# Side-chain swaps in a minibinder against a *Photorhabdus* deoxyribonuclease

The target, from a type I site-specific deoxyribonuclease of *Photorhabdus temperata*: MVSKSAELLFQNSIIDDLQSQGWQVGTSANYDRERALYPEDALTYVQETQPDAWEKFCSTYPKDTETYFFNAIEKHLNNYGTLWTLRHAVKDRGARFELCTFRPDHELNPDLLTRYKANRLRVVPELIYSPNGYDGRLDLTLFVNGLPRL

The starting binder, 83 residues long: DKNYAELEVRLKDPDGREIRKVFEVDEGQAEEVASQLSQLLEAADKEKGNIIFSFSVSGGGSVKVIKKLIMLIFEILLSPEDD

Backbone model:
Amino acid sequence: MVSKSAELLFQNSIIDDLQSQGWQVGTSANYDRERALYPEDALTYVQETQPDAWEKFCSTYPKDTETYFFNAIEKHLNNYGTLWTLRHAVKDRGARFELCTFRPDHELNPDLLTRYKANRLRVVPELIYSPNGYDGRLDLTLFVNGLPRL
Amino acid sequence: DKNYAELEVRLKDPDGREIRKVFEVDEGQAEEVASQLSQLLEAADKEKGNIIFSFSVSGGGSVKVIKKLIMLIFEILLSPEDD
Repeated sequence: MVSKSAELLFQNSIIDDLQSQGWQVGTSANYDRERALYPEDALTYVQETQPDAWEKFCSTYPKDTETYFFNAIEKHLNNYGTLWTLRHAVKDRGARFELCTFRPDHELNPDLLTRYKANRLRVVPELIYSPNGYDGRLDLTLFVNGLPRL
Repeated sequence: DKNYAELEVRLKDPDGREIRKVFEVDEGQAEEVASQLSQLLEAADKEKGNIIFSFSVSGGGSVKVIKKLIMLIFEILLSPEDD
């Protein structure tokens, strides 16, 4: 039977390895359970990599902009699924933005490589299962730009 | 205590169909499991499903195995396929 201290040491070892490879650690307090999103990562990724698209979205929804942004993502997830939504642009009333940059086939486009490295990889411990119960299980949830893939 | 990792993958499409697959993985099986998982993820994409993918490690799972699986899965997901 695994003790609480041994479970935490094992979990932390996995998290430490992920952080050494560029992953960020998150918290359940920042997770939007209703939409199944880690919202800061989706928002920051689009704002950093697609400022013109973000500006157009703000012009389309000058009030409650972030709410409409997350609602548009949720609608696409509900209609097309997670992988399709990662691979294709989210379109909403003339605004268009992408939620992921995939690995370039060639290193000849440094802007694309920079955008690929801007993907936000996040691990959140004890998000989906009971966080305070001891049952010998470790619970890690993985995100790409806020989407609950893994 | 167990000396392997368990990986649970759940796929739920818009019609409510759910596929649940549990892999028991040791260090010698990680690439085989990643290959099978890649095929499942490609099938899920064709069905336009939402993928609810969570790691659950029971007992004394191997950190090396879990790390390798995570890296292989993300290599597959972040590859420009099916565009």

At the outset, the binder's third strand paired with the target's backbone at Leu138 and Leu140. Its second helix lay along a hydrophobic surface including target Ile14, Leu18, Trp23 and Leu142, while its first helix approached target Leu83. All structures and binding effects described here were computed, not measured.

Each mutant was built on the running best and compared with it. Swapped residues always belong to the binder.

## Asp45 to Ala and Ile51 to Val

Asp45 touched target Leu83, hydrogen-bonded to the Trp84 backbone and formed a salt bridge with Arg87. Ile51 rested against target Arg149. The mutant ranked worse and had no reliable pose. Losing the carboxylate may have mattered, but the swaps were not tested separately.

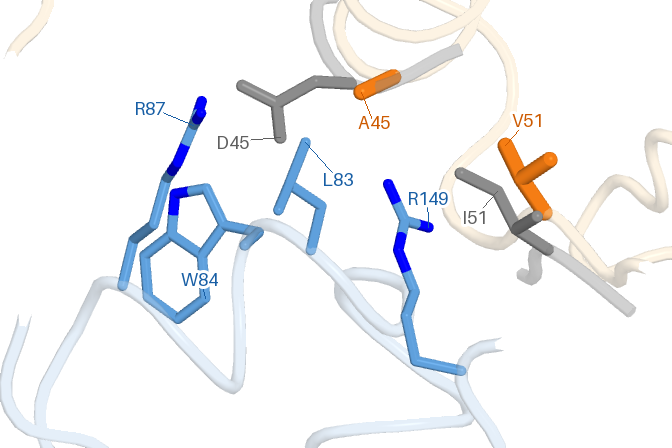
Asp45 to Ala and Ile51 to Val overlaid on the earlier pose near target Leu83, Arg87 and Arg149, with old side chains gray, new ones orange and target residues blue. The close-ups each come from a single predicted structure, whose polar contacts are dashed; some don't hold up in repeat predictions, and the text doesn't count them.

## Leu77 to Phe and Leu78 to Phe

Leu77 contacted target Leu150, while Leu78 met target Tyr116 and shared a backbone hydrogen bond with Arg103. Computed binding went down, and the binder could not be placed with confidence. Adjacent rings may have crowded this end of the helix.

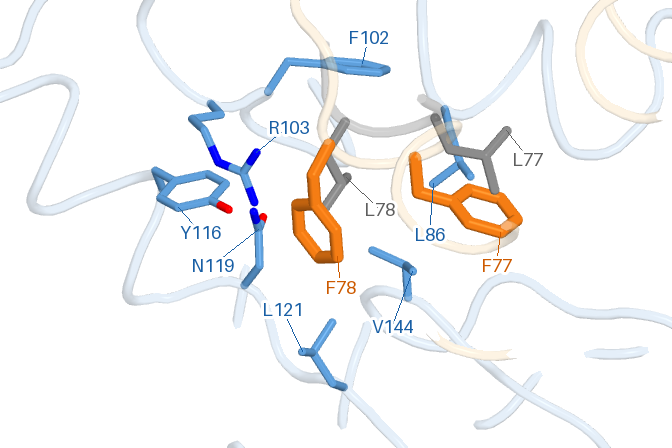
Leu77 to Phe and Leu78 to Phe near target Phe102, Arg103 and Tyr116.

## Phe55 to Arg and Glu75 to Pro

Phe55 paired with the backbone of target Leu140 and leaned on Leu142. Glu75's backbone hydrogen-bonded to target Arg103. The mutant ranked about the same and was not kept. In a shifted pose, Arg55 formed a salt bridge with target Asp135 but sat near the like-charged Arg137, and Pro75 grazed target Phe102. Gains and losses may have cancelled.

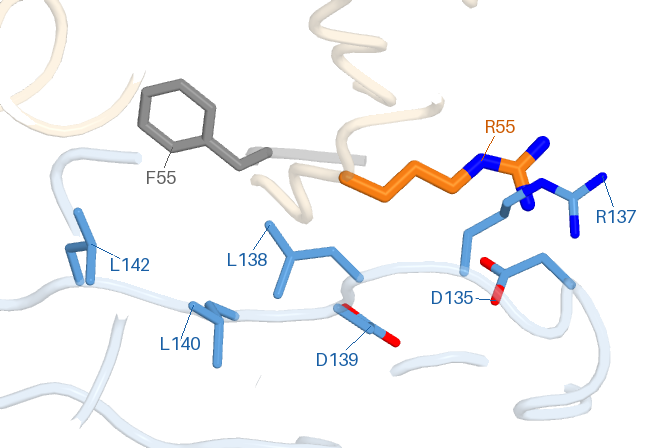
Phe55 to Arg among target Asp135, Arg137, Leu140 and Leu142.

## Lys67 to Arg

Lys67, on the second helix, lay against target Asp17. This mutant was more likely to bind, by the model, and became the running best. Arg67 formed a salt bridge with Asp17 and also reached target Gln21, probably helped by its longer reach and broad guanidinium group.

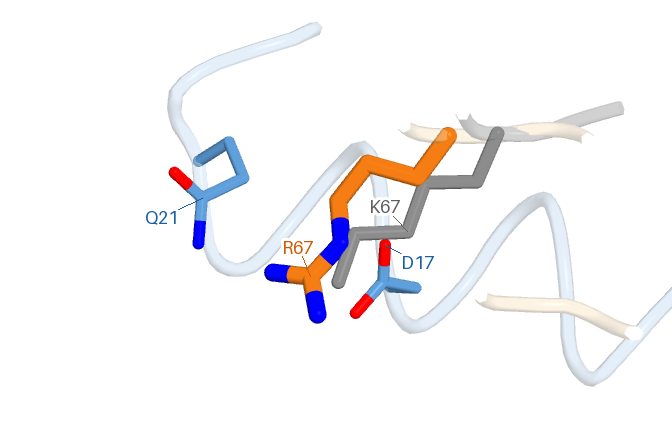
Lys67 to Arg beside target Asp17 and Gln21.

## Leu41 to Ile and Leu77 to Tyr

Both leucines brushed target Leu83, and Leu77 also skimmed Phe102. The result was a poorer predicted binder. Tyr77 settled against target Leu83, Arg149 and Leu150, but Ile41 made no lasting contact, and binder Phe74 lost target Trp23. A ring at 77 may have displaced the helix, though neither aromatic was tried alone.

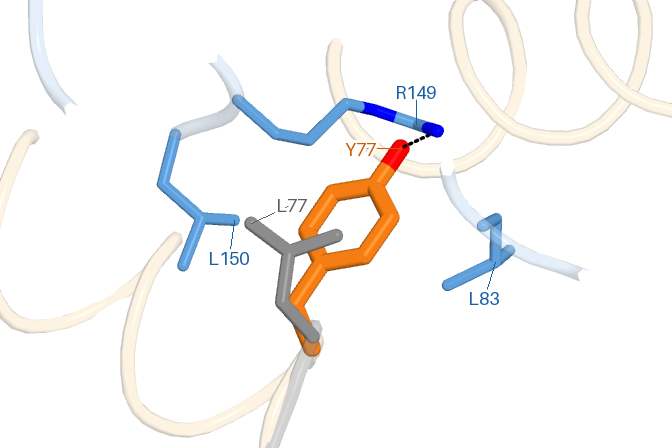
Leu77 to Tyr with target Leu83, Arg149 and Leu150.

## Ile70 to Lys

Ile70 nestled among target Leu18, Trp23 and Leu142. Computed binding fell sharply, and no dependable pose emerged. The likely cause was a charge forced into a hydrophobic patch with no partner to offset it.

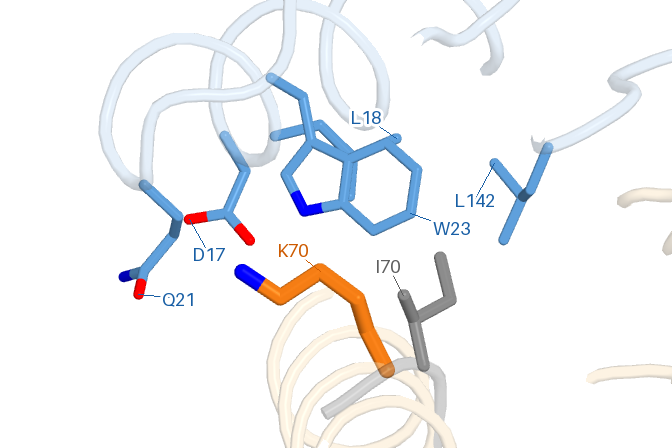
Ile70 to Lys facing target Leu18, Trp23 and Leu142.

## Arg10 to Phe and Phe53 to Asn

Arg10, on the first strand, had no stable target contact, and Phe53 lay on target Arg149. The pair ranked better and was carried forward. Binder Phe10 now rested on target Arg137, while Asn53 only grazed target Thr141 and Leu150. Replacing a positive charge with a ring near Arg137 plausibly helped, although either swap could have been responsible.

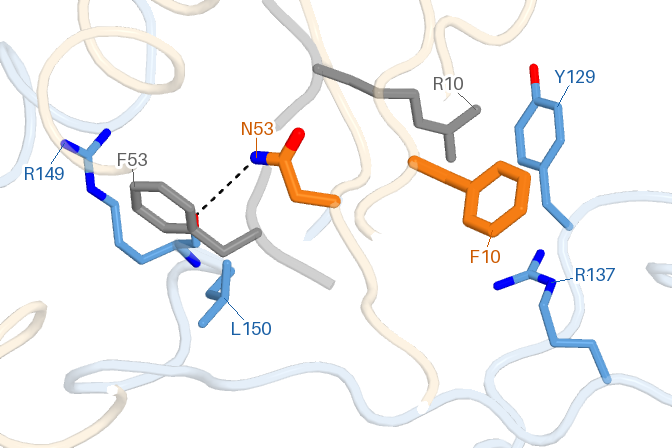
Arg10 to Phe and Phe53 to Asn near target Arg137, Arg149 and Leu150.

## Asn50 to Val and Met71 to Leu

By now, loop residue Asn50 had no persistent target contact, while Met71 touched target Gln21. The model made this mutant far less likely to bind and gave it no reliable pose. The contacts did not explain so large a drop.

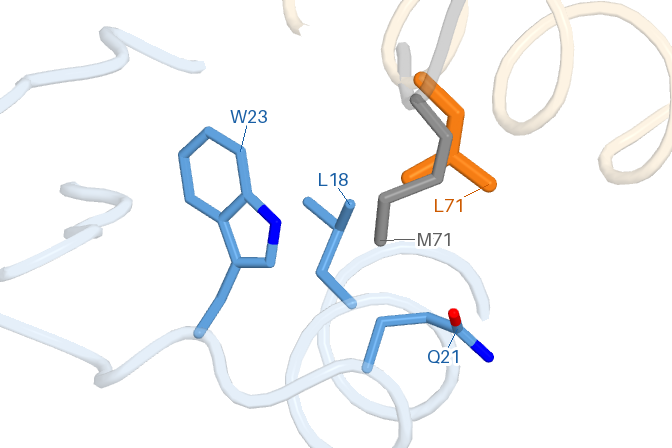
Met71 to Leu near target Leu18, Gln21 and Trp23.

## Ser56 to Arg

Ser56, on the third strand, sat against target Arg137. The swap gave a poorer predicted binder. Arg56 formed salt bridges with target Asp135 and Asp139, but binder Ser54 lost its contact with Asp139. The bridges may not have repaid the cost of confining a long cation beside Arg137.

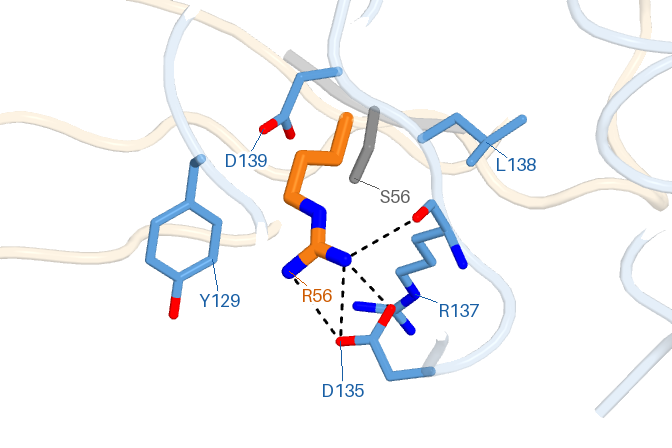
Ser56 to Arg among target Asp135, Arg137 and Asp139.

## Lys12 to Trp and Ile66 to Met

Lys12 had no steady partner on the target, and Ile66 contacted target Ile14. Computed binding went down. Trp12 reached target Tyr129 and Met66 kept Ile14, while binder Ser54 lost target Asp139. These contacts offered no clear explanation.

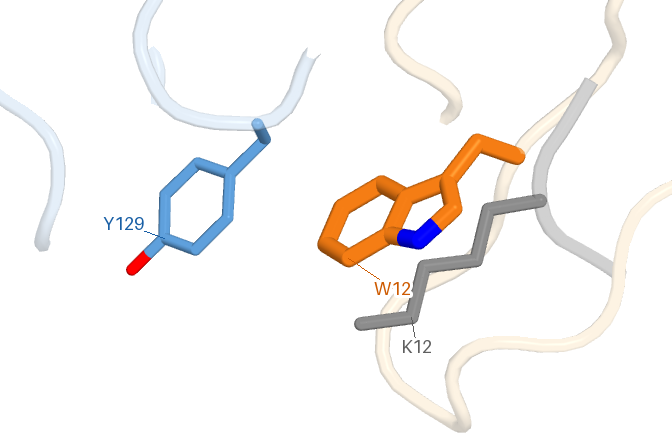
Lys12 to Trp beside target Tyr129.

## Ile52 to Gly

Ile52, on the third strand, held no consistent target contact. The mutant ranked worse. Gly52 grazed target Ile128, and binder Phe55 no longer packed against target Leu140. Glycine favors strands poorly and may have loosened this one.

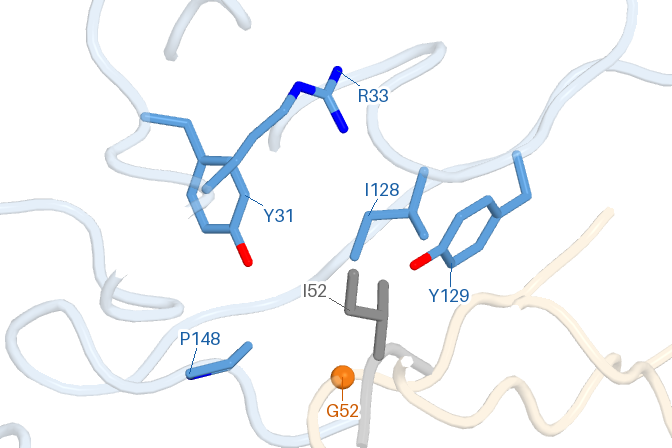
Ile52 to Gly near target Ile128 and Tyr129.

## Val57 to Ala and Gly59 to Leu

Val57 contacted target Phe10 and Ile14, while Gly59, in the following loop, skimmed target Glu7. Computed binding rose greatly, making this the running best. Leu59 covered target Val2, Ala6 and Phe10, as Ala57 kept only light contact. Binder Lys12 also gained a salt bridge with target Asp139. Leucine probably extended the hydrophobic interface, perhaps using room left by alanine, but neither swap was isolated.

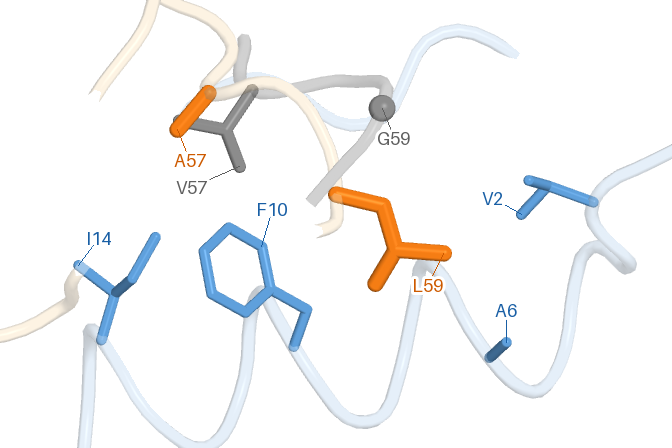
Val57 to Ala and Gly59 to Leu against target Val2, Ala6, Phe10 and Ile14.

## Gly49 to Val

Gly49, in the loop after the first helix, lightly touched target Gly81. The mutant was a much poorer predicted binder. Val49 found no stable contact, and binder Phe10 and Lys12 lost target Arg137 and Tyr129, respectively. The loop may need a backbone shape that branched valine resists.

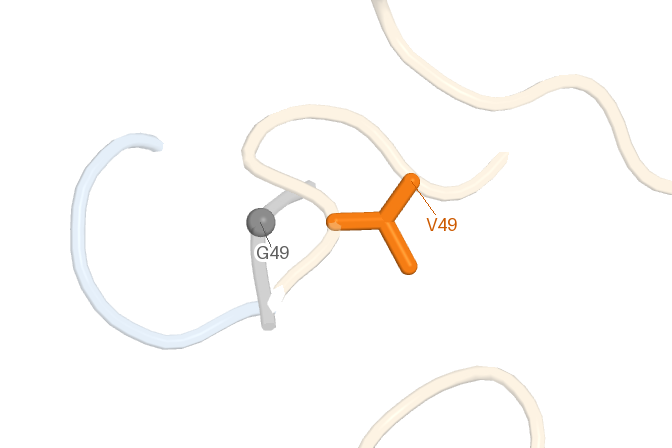
Gly49 to Val, with the old binder laid onto the new pose and no target residue near enough to draw.

## Glu18 to Lys and Glu42 to Asn

Glu18 formed a salt bridge with target Arg137, and Glu42 touched target Leu83. The pair ranked far worse, with no trustworthy pose. Reversing the charge at 18 could have turned attraction into repulsion, though Asn42 may have contributed.

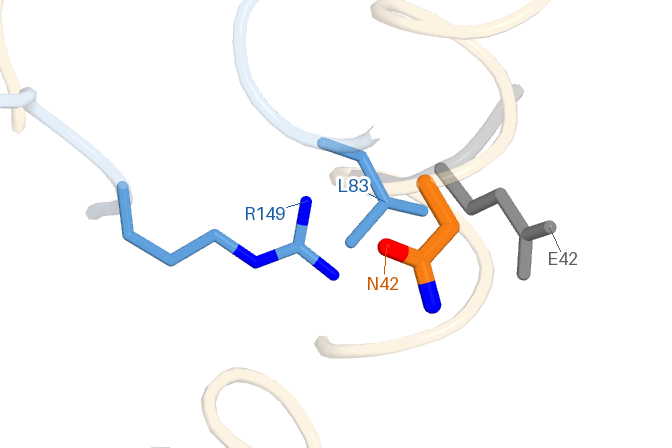
Glu42 to Asn overlaid on the earlier pose near target Leu83 and Arg149.

## Ile73 to Val and Pro80 to Lys

Ile73 brushed target Leu150, and Pro80 skimmed target Phe102, Arg103 and Asp105. By the model, binding became much less likely. Lys80 lay on Phe102, Val73 had no lasting contact, and binder Lys12 and Glu18 lost their salt bridges. Those distant losses suggested a change in seating, which neither swap clearly explained.

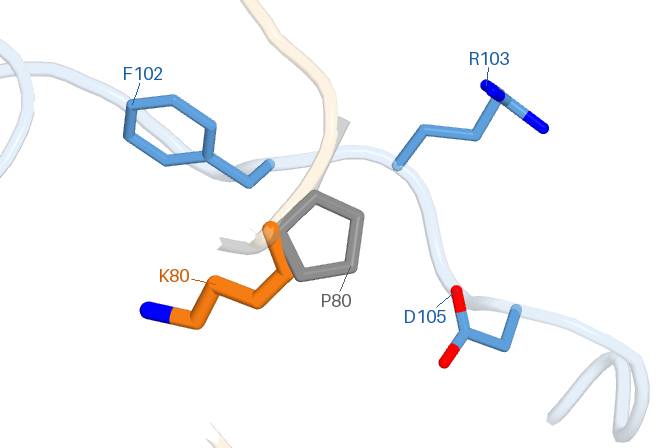
Pro80 to Lys near target Phe102, Arg103 and Asp105.

## Phe74 to Gln and Ser79 to His

Phe74 sat among target Trp23, Leu121, Leu142, Val144 and Arg149, while Ser79 hydrogen-bonded to target Arg103. Computed binding dropped steeply, leaving the pose uncertain. A polar amide probably suited the largely hydrophobic pocket badly, although His79 may share the blame.

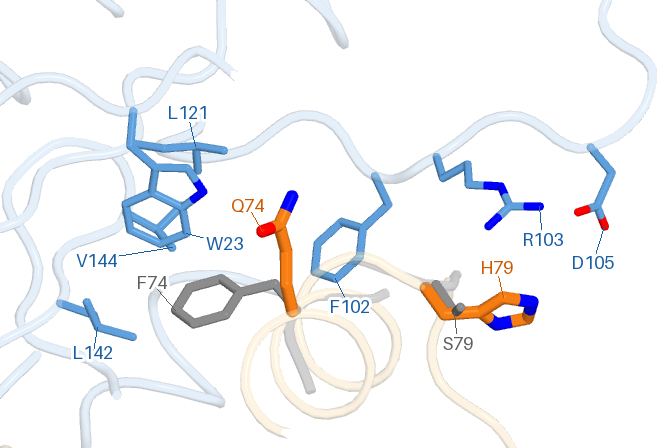
Phe74 to Gln and Ser79 to His with target Trp23, Arg103, Leu121, Leu142 and Val144.

## Phe55 to Val

Phe55 paired with the backbone of target Leu140 and covered Leu140, Leu142 and Leu150. This mutant ranked far worse. Val55 retained only Leu150, and the backbone bond disappeared. Valine was probably too short. Since arginine had been tolerated alongside Pro75 in an earlier design, reach may matter more than aromaticity.

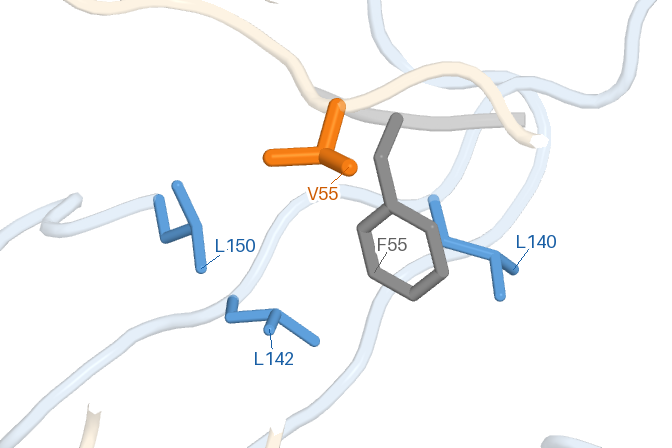
Phe55 to Val facing target Leu140, Leu142 and Leu150.

## Glu42 to Asp and Ser54 to Ile

Glu42 contacted target Leu83, and Ser54 hydrogen-bonded to target Asp139. The outcome was a far poorer predicted binder. Asp42 kept Leu83 and added a salt bridge with target Arg149, but Ile54 made no stable contact, and the bridges from binder Lys12 and Glu18 vanished. Removing the hydroxyl may have disrupted this polar network, though both mutants that shortened Glu42 fared badly.

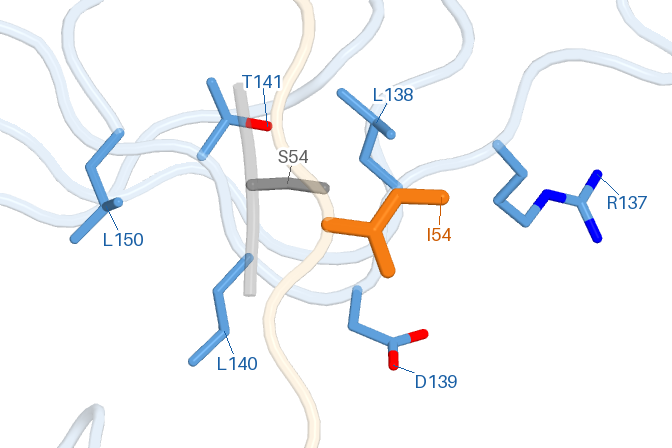
Ser54 to Ile near target Arg137, Asp139 and Thr141.

## What this target wants from a binder

The overall best carried Arg10 to Phe, Phe53 to Asn, Val57 to Ala, Gly59 to Leu and Lys67 to Arg. It ranked far better than the start, with a confidently predicted interface.

Its sequence: DKNYAELEVFLKDPDGREIRKVFEVDEGQAEEVASQLSQLLEAADKEKGNIINSFSASLGGSVKVIRKLIMLIFEILLSPEDD

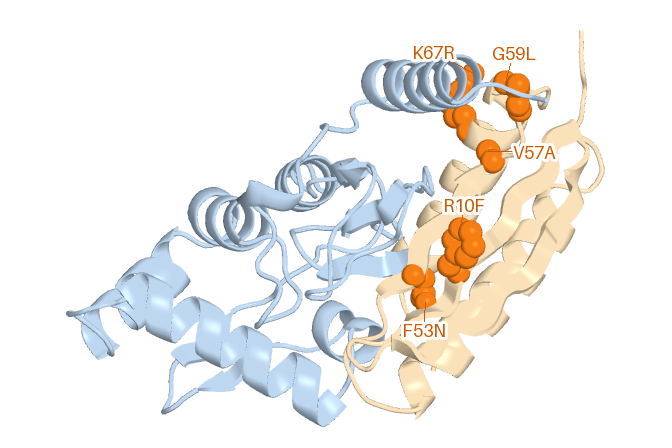
The whole final complex, with the target pale blue, the binder pale orange and side chains that differ from the start as orange spheres.

The predictions favor a hydrophobic center: binder Ile70 and Phe74 against target Trp23 and Leu142, and a large residue such as Phe55 on the strand paired with target Leu140. Binder Leu59, accompanied by a small Ala57, extends that surface to target Val2, Ala6 and Phe10.

At the rim, they favor complementary partners: binder Arg67 for target Asp17, Lys12 and Ser54 for target Asp139, and Glu18 and Phe10 for target Arg137. Only Arg67 was supported by a swap made alone.

They disfavor lysine at binder position 70, valine at 49 or 55, glycine at 52 and arginine at 56. Paired swaps warn more tentatively against a polar residue at 74, rings at 77 and shorter side chains at 42. A new salt bridge did not by itself improve predicted binding, so each added contact is best weighed against those lost elsewhere.